The target is a cold shock domain-containing protein from Actinomycetes.

Target sequence: MTRGIVKFWKAEKGWGAISSAALPPGRDAFGHVSEVVATGYRTLEEGDEVEFDLVEQKQDSFDYVALDIRKL

Starting antibody Fv, with heavy (HC) and light (LC) chains each numbered sequentially: VH: QVQLQQSGAEVKKPGESLKISCKGSGYEFRLFLIGWVRQMPGKGLEWMGIINPRVSVTRYSPSFQGQVTISADKSISTAYMQWSSLKASDTAMYYCARGQGKFDYDYEEISEVYFDIWGQGTMVTVSS VL: DIQMTQSPSTLSASVGDRVTITCRASQSISSHLAWYQQKPGKAPKLLIYQASTLQSGVPSRFSGSESGTEFTLTISSLQPDDFATYYCQQSYSLPLTFGQGTKLEIK

The predicted pose of the binder on its target:
Amino acid sequence: MTRGIVKFWKAEKGWGAISSAALPPGRDAFGHVSEVVATGYRTLEEGDEVEFDLVEQKQDSFDYVALDIRKL
Amino acid sequence: QVQLQQSGAEVKKPGESLKISCKGSGYEFRLFLIGWVRQMPGKGLEWMGIINPRVSVTRYSPSFQGQVTISADKSISTAYMQWSSLKASDTAMYYCARGQGKFDYDYEEISEVYFDIWGQGTMVTVSS
Amino acid sequence: DIQMTQSPSTLSASVGDRVTITCRASQSISSHLAWYQQKPGKAPKLLIYQASTLQSGVPSRFSGSESGTEFTLTISSLQPDDFATYYCQQSYSLPLTFGQGTKLEIK
């Protein structure tokens, strides 16, 4: 499990970027709302602290993807 | 081990329906596109369509639009192709393939796609 | 739609020969071209993507290059295992399109 901070979140589109010290400088992980682990309401906001599984996989302009995202 | 396992060969009559499957294993199914490719006996490869299983967004080749339905169930890592009414001209080998490419989540556009893992193929024979 | 014109349709060569197969795109595709090998009764196998990047596990005798809209697959020293049909595919935009194939026959 990797820790990071939501850098921005597009609630209407259901995706955003997550920054983390585990990533190379200037690189962020792609996060999708379908990956947000919640007991009901699925959303994130800029500044949220999260825990996730980090995968190196190209997604559009991102080289990293966040899976099973949990708000801390 | 990354693989795509397709459902077995089918022998059908014209007018029958059919749904064939493609199950991914050994990788995170929802992170990749799944394309479908037809190969008629003795002929080349024809791209039929592609799906992003995470969001169920599907795009078809103009030649196959309205001819088949492509779908996926990411909870069981499986993609599908189905016909509502088969024709003799549907006799072919059908491959699913895992696609590497771009998906624009703002506009739902798919581009820059190549296929790095292929299923073994499903032979569909349609005859009276 | 982007047309891919592949040549030759059939190629006969001997073990050890250097062979080339050419694919021309009807418009610029910004290096987004893949090459596949297909042996009889088998699924296609990715050889090269992005015109020149060798897929993991593919022998180094295979290489790809481009000049403008013309793309070339080269086998530097043909082996018996290379008997197959080869397809190019533009990966730039939908609809995805394949060349018609080149059947490589070993003399």
């Amino acid at each position: 499990m990797t820790r990071g901070i939501v850098k921005f979140w597009k609630a209407e589109k259901g995706w955003g970027a997550i920054s983390s010290a585990a990533l190379p400088p200037g690189r962020d992980a792609f996060g999708h709302v379908s990956e947000v682990v919640a007991t009901g309401y699925r959303t994130l906001e800029e500044g949220d602290e999260v825990e996730f599984d980090l995968v190196e996989q190209k997604q559009d302009s991102f080289d990293y993807v966040a899976l099973d995202i949990r708000k801390l | 081990q990354v693989q795509l396992q397709q459902s077995g060969a089918e022998v059908k009559k014209p007018g029958e329906s059919l749904k064939i499957s493609c199950k991914g294993s050994g990788y995170e199914f929802r992170l990749f596109l799944i394309g479908w490719v037809r190969q008629m006996p003795g002929k080349g490869l024809e791209w039929m369509g592609i799906i992003n299983p995470r969001v169920s967004v599907t795009r078809y080749s103009p030649s196959f639009q309205g001819q088949v339905t492509i779908s996926a169930d990411k909870s069981i890592s499986t993609a599908y192709m189905q016909w509502s009414s088969l024709k003799a001209s549907d006799t072919a080998m059908y491959y699913c393939a895992r696609g590497q490419g771009k998906f624009d989540y703002d506009y739902e556009e798919i581009s820059e796609v190549y296929f790095d893992i292929w299923g073994q193929g499903t032979m569909v024979t349609v005859s009276s | 739609d982007i047309q891919m014109t592949q040549s030759p349709s059939t190629l006969s060569a001997s073990v050890g020969d250097r062979v080339t197969i050419t694919c021309r795109a009807s418009q610029s595709i910004s290096s987004h071209l893949a090459w596949y090998q297909q042996k009889p009764g088998k699924a296609p196998k990715l050889l090269i993507y992005q015109a020149s990047t060798l897929q993991s596990g593919v022998p180094s005798r295979f290489s790809g290059s481009e000049s403008g809209t013309e793309f070339t697959l080269t086998i530097s020293s043909l082996q018996p295992d290379d008997f197959a049909t080869y397809y190019c595919q533009q990966s730039y935009s939908l609809p995805l399109t394949f060349g018609q194939g080149t059947k490589l026959e070993i003399k």

All structures and effects described here come from comparing computed models, not from measurements.

What happens with HC Arg54→Val + Lys102→Asn, in CDR-H2 and CDR-H3? Computed binding goes down sharply, so the starting design remains the reference. HC Arg54 lies against target His32 and forms a salt bridge with target Glu35, whereas valine only grazes target His32 and Ser34. HC Lys102 has no steady contact, and asparagine merely brushes target Asp60. The lost bridge may matter, but the two swaps cannot be separated.

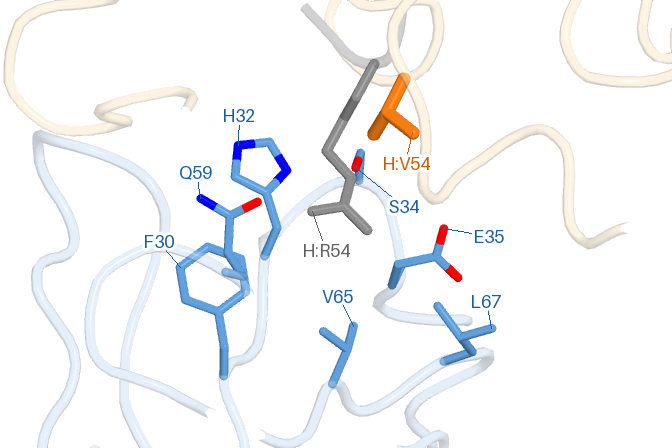
HC Arg54→Val near target His32, Ser34 and Glu35, with the old side chain gray, the new one orange and target residues blue. Only one of the repeated predictions is pictured each time, with dashes for its possible hydrogen bonds; some don't hold up in repeat predictions, and the text doesn't count them.

Does CDR-H3 benefit from the larger ring of HC Phe103→Trp? This candidate comes out behind in the prediction. Phenylalanine skims target Gln59 and Asp60, and tryptophan skims only Asp60. The added bulk finds no new partner, though such faint contacts hardly explain the loss.

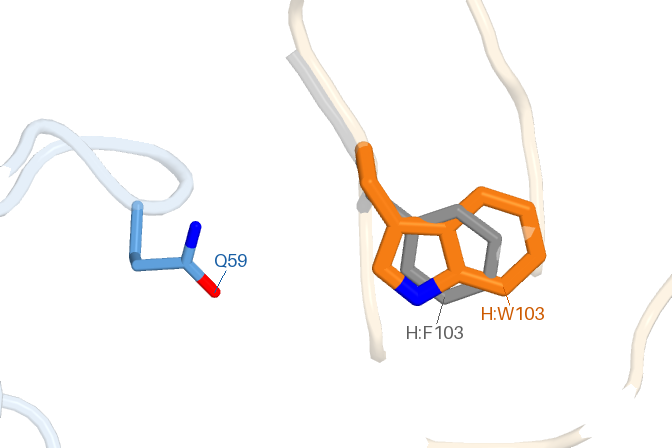
HC Phe103→Trp beside target Gln59.

How does HC Arg54→Lys + Asp106→Phe fare? It is computed to be highly unfavorable, and the model cannot place the antibody reliably. Lysine keeps the charge at HC 54, but phenylalanine cannot reproduce the polar contacts of HC Asp106 in CDR-H3: a salt bridge to target Lys10 and a side-chain hydrogen bond to target Trp15. That is a plausible cause, although neither swap is tested alone.

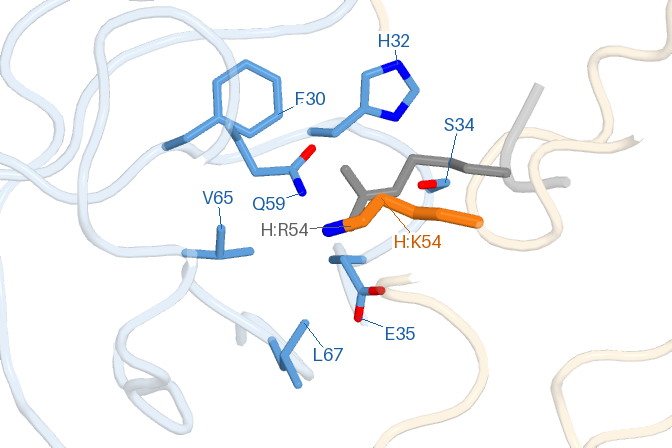
HC Arg54→Lys amid target His32, Ser34 and Glu35.

What about HC Tyr105→Trp, also in CDR-H3? The swap is predicted to destabilize the complex severely. Tyrosine nestles among target Trp15, Phe30, His32 and Gln59, a largely aromatic surface suited to a flat ring. Tryptophan yields no dependable binding geometry, perhaps because its double ring fits less easily.

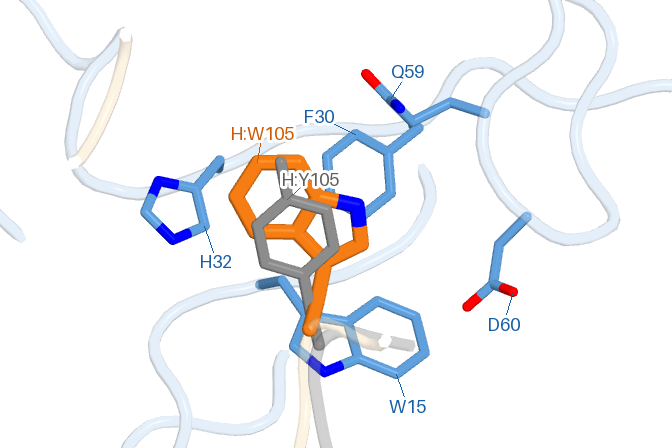
HC Tyr105→Trp with target Trp15, Phe30, His32 and Gln59.

And if it is combined with a CDR-H1 swap, as HC Phe32→Leu + Tyr105→Trp? The pair is expected to hurt, though less than tryptophan alone. Leucine keeps phenylalanine's contact with target Gln57. Tryptophan now reaches the three aromatic target residues but misses Gln59, while HC Arg30 and Arg54 lose packing against target Glu35 and His32, respectively. The large ring may be accommodated at a cost elsewhere.

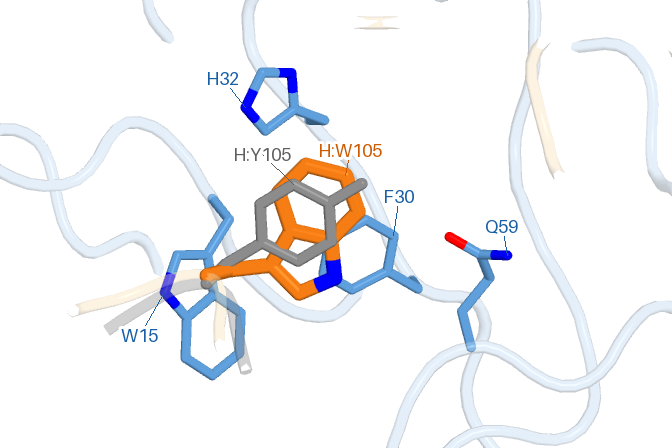
HC Tyr105→Trp against target Trp15, Phe30 and His32.

What does removing a CDR-H3 side chain do, with HC Lys102→Gly? Computed binding goes up, and this candidate becomes the reference. Neither residue touches the target consistently, but nearby HC Tyr105 gains a backbone hydrogen bond with target Asp60. Glycine's flexibility may let the loop settle more closely.

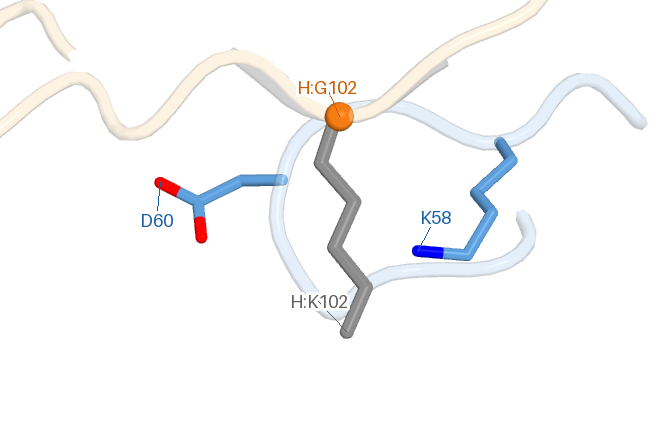
HC Lys102→Gly near target Lys58 and Asp60.

How does CDR-H1 respond to HC Glu28→Leu + Leu31→Asn? The candidate falls far behind in the prediction, with no reliable placement on the target. In the reference, both residues rest on target Leu67, and HC Leu31 also contacts target Gln57 and Gln59. Polar asparagine may suit the greasy Leu67 surface poorly, but either swap could be responsible.

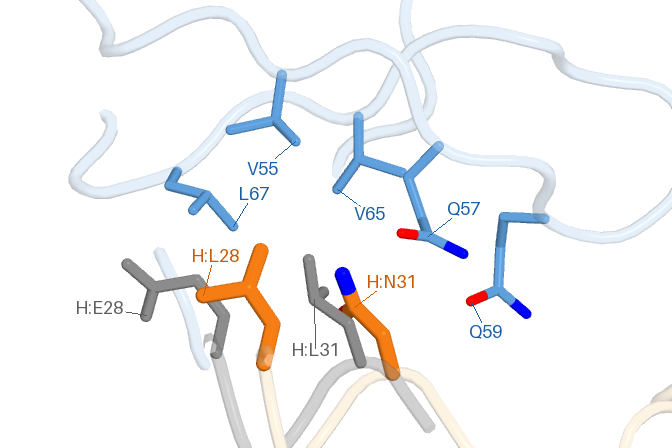
HC Glu28→Leu + Leu31→Asn near target Gln57, Gln59, Val65 and Leu67.

What follows from trading charge for hydrocarbon with HC Arg54→Leu? It is predicted to stabilize the complex and is carried forward. Arginine's salt bridge to target Glu35 and hydrogen bond to target Gln59 give way to packing against Glu35 and a backbone hydrogen bond with target Ser34, both on a short helix. HC Arg30 gains a salt bridge to target Asp68 and HC Leu31 reaches target Val65, although some other contacts lapse. Reseating the loops seems to outweigh those losses.

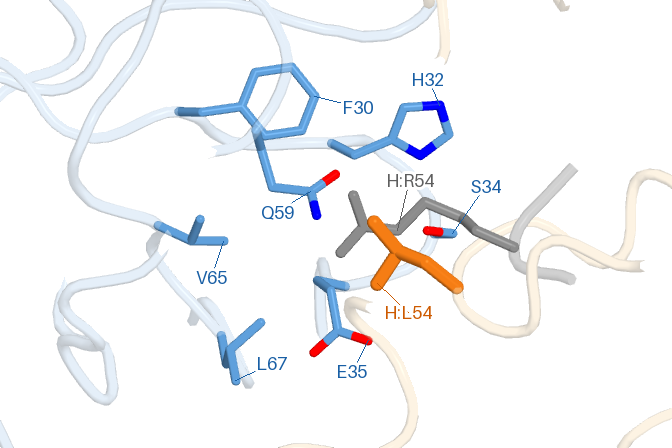
HC Arg54→Leu beside target His32, Ser34 and Glu35.

What do two small polar residues bring, in HC Phe32→Ser + Val55→Ser? This candidate comes out ahead in the prediction and becomes the reference. The old side chains lean on target Gln57 and His32, respectively, which the serines scarcely reach. However, HC Leu31 gains a backbone hydrogen bond with target Gln57, HC Leu54 meets target His32, and framework HC Lys74 meets target Ser34. Less bulk may let these residues approach, though the credit belongs to the pair.

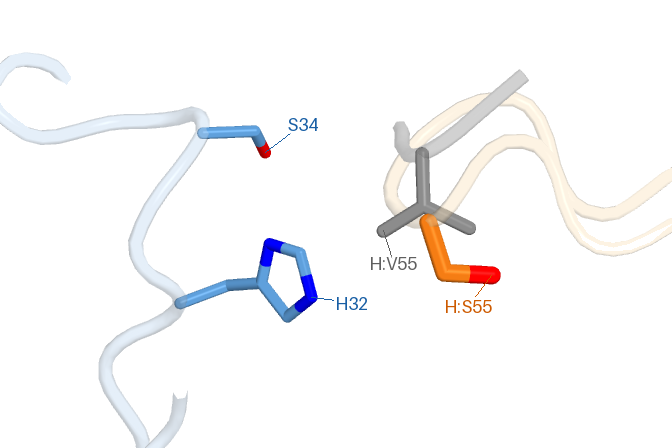
HC Val55→Ser near target His32 and Ser34.

What effect does an acid have in CDR-H2, with HC Leu54→Asp? Computed binding drops steeply, and the model finds no convincing arrangement. Leucine packs against target His32 and Glu35. Aspartate offers less nonpolar surface and would probably be repelled by that glutamate.

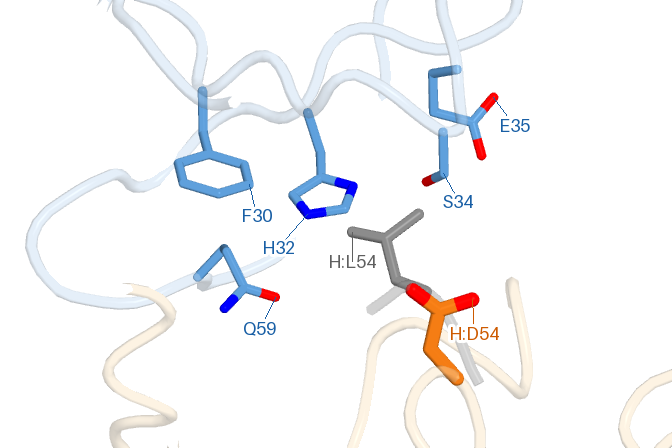
HC Leu54→Asp with target His32, Ser34 and Glu35.

What comes of HC Arg30→Ser in CDR-H1? It is expected to hurt badly. Arginine forms salt bridges with target Glu35 and Asp68 while lying against target Leu67. Serine, short and neutral, retains only a glancing contact with Leu67, suggesting that this site needs reach and positive charge.

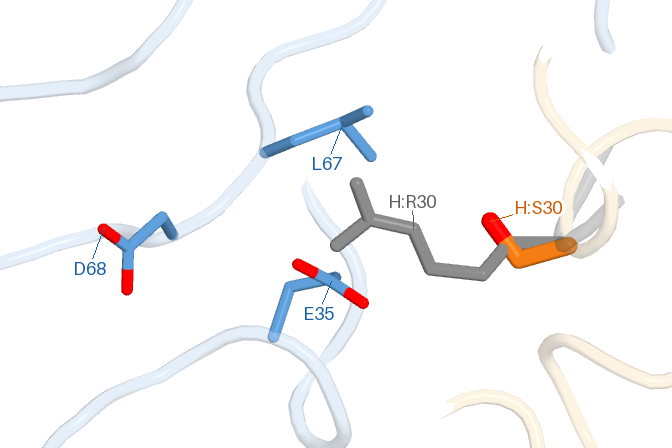
HC Arg30→Ser among target Glu35, Leu67 and Asp68.

How does the original residue perform in the current background, through HC Leu54→Arg? The swap is computed to be strongly unfavorable. The salt bridge to target Glu35 returns, but the backbone hydrogen bond with target Ser34 disappears. HC Lys74 also loses its hold on Ser34, and HC Leu31 its packing on target Gln59. A salt bridge can apparently cost more in overall fit than it contributes.

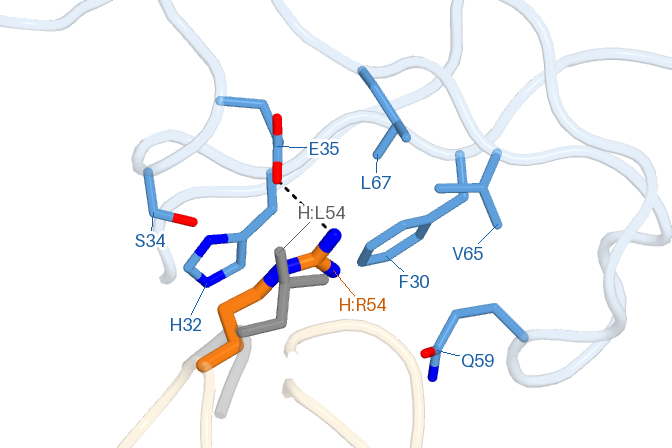
HC Leu54→Arg near target His32, Ser34, Glu35 and Gln59.

Does the hydroxyl removed by HC Tyr105→Phe matter? Computed binding goes down. The ring still sits against target Trp15, Phe30 and His32, but its packing and hydrogen bonds with target Gln59 and Asp60 vanish. The hydroxyl likely helps tie this residue to that target loop.

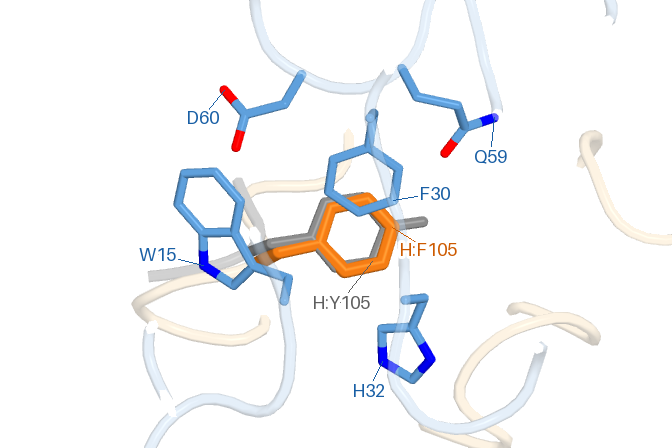
HC Tyr105→Phe with target Trp15, Phe30, His32, Gln59 and Asp60.

What does an amide do in CDR-H1, with HC Leu31→Gln? It is predicted to destabilize the complex greatly, leaving the antibody's position uncertain. Leucine packs against target Gln57, Gln59, Val65 and Leu67 and makes backbone hydrogen bonds with both glutamines. A polar side chain probably sits poorly on the hydrophobic Val65 and Leu67.

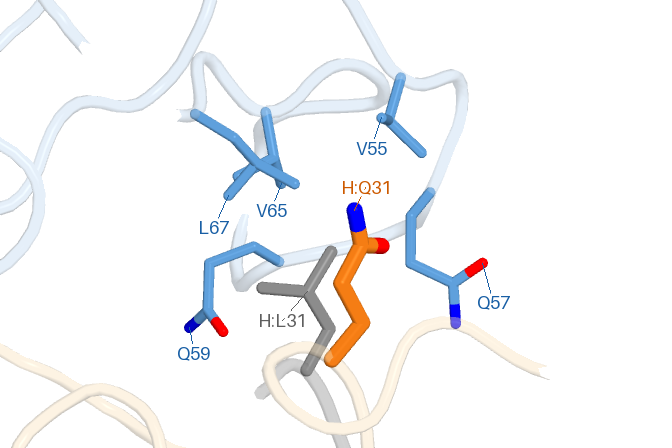
HC Leu31→Gln among target Gln57, Gln59, Val65 and Leu67.

Can a long neutral side chain serve, as in HC Arg30→Gln? This candidate comes out behind in the prediction, though by less than the serine version. Glutamine hydrogen-bonds to target Glu35 but gives up both salt bridges and the contact with target Leu67. Polar reach appears to be only a partial substitute for arginine.

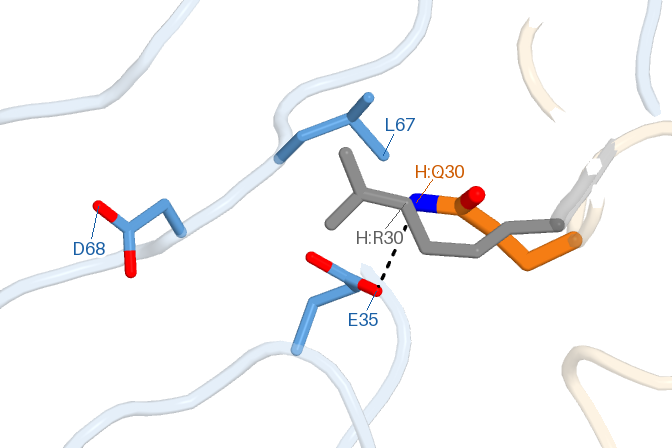
HC Arg30→Gln near target Glu35, Leu67 and Asp68.

How does HC Leu31→Thr + Tyr105→Thr turn out? The pair is expected to hurt considerably. HC Thr31 still touches target Gln57, Val65 and Leu67 but loses both backbone hydrogen bonds. HC Thr105 keeps target Trp15 and Phe30 and hydrogen-bonds to target Asp60, yet misses target His32 and Gln59. Both may be too short, though their separate effects are unknown.

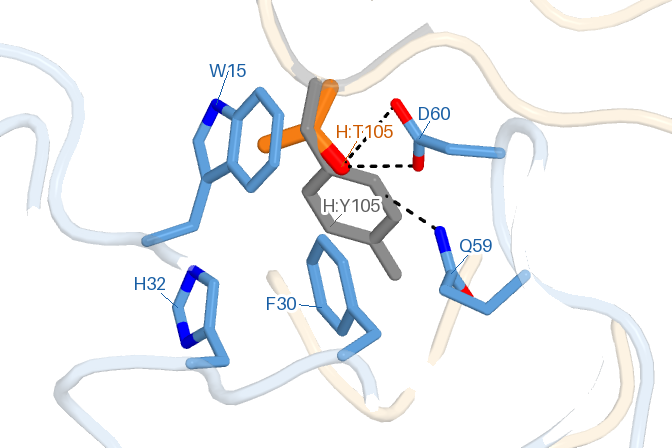
HC Tyr105→Thr with target Trp15, Phe30, His32, Gln59 and Asp60.

The best design overall carries HC Phe32→Ser + Arg54→Leu + Val55→Ser + Lys102→Gly. It is far ahead of the start in predicted binding, with a confidently modelled interface.

Final sequence: VH: QVQLQQSGAEVKKPGESLKISCKGSGYEFRLSLIGWVRQMPGKGLEWMGIINPLSSVTRYSPSFQGQVTISADKSISTAYMQWSSLKASDTAMYYCARGQGGFDYDYEEISEVYFDIWGQGTMVTVSS VL: DIQMTQSPSTLSASVGDRVTITCRASQSISSHLAWYQQKPGKAPKLLIYQASTLQSGVPSRFSGSESGTEFTLTISSLQPDDFATYYCQQSYSLPLTFGQGTKLEIK

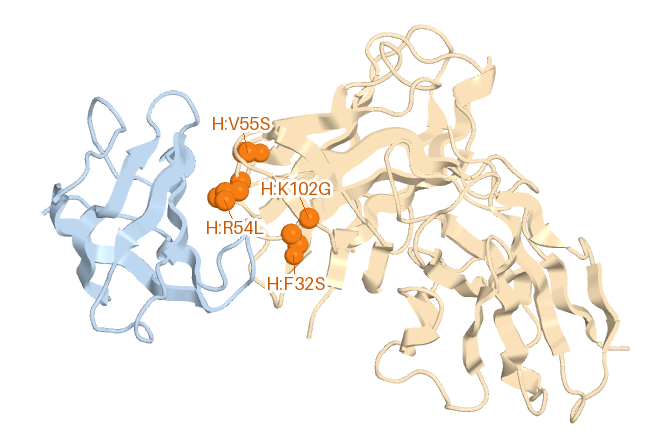
The whole final complex, with the target pale blue, the binder pale orange and side chains that differ from the start as orange spheres.

For this target, the predictions favor an interface carried by the HC. They favor arginine at HC 30 between target Glu35 and Asp68, leucine at HC 31 over target Val65 and Leu67, and leucine at HC 54 beside target His32, Ser34 and Glu35. Tyrosine at HC 105 offers a ring for the aromatic patch and a hydroxyl for target Gln59. HC Asp106, facing target Lys10 and Trp15, looks worth keeping, though it is never swapped alone.

Around these anchors, the predictions favor small residues: glycine at HC 102 and, as a pair, serines at HC 32 and 55. They argue against neutral residues at HC 30, polar ones at HC 31, either charge at HC 54, and tryptophan at HC 103 or 105.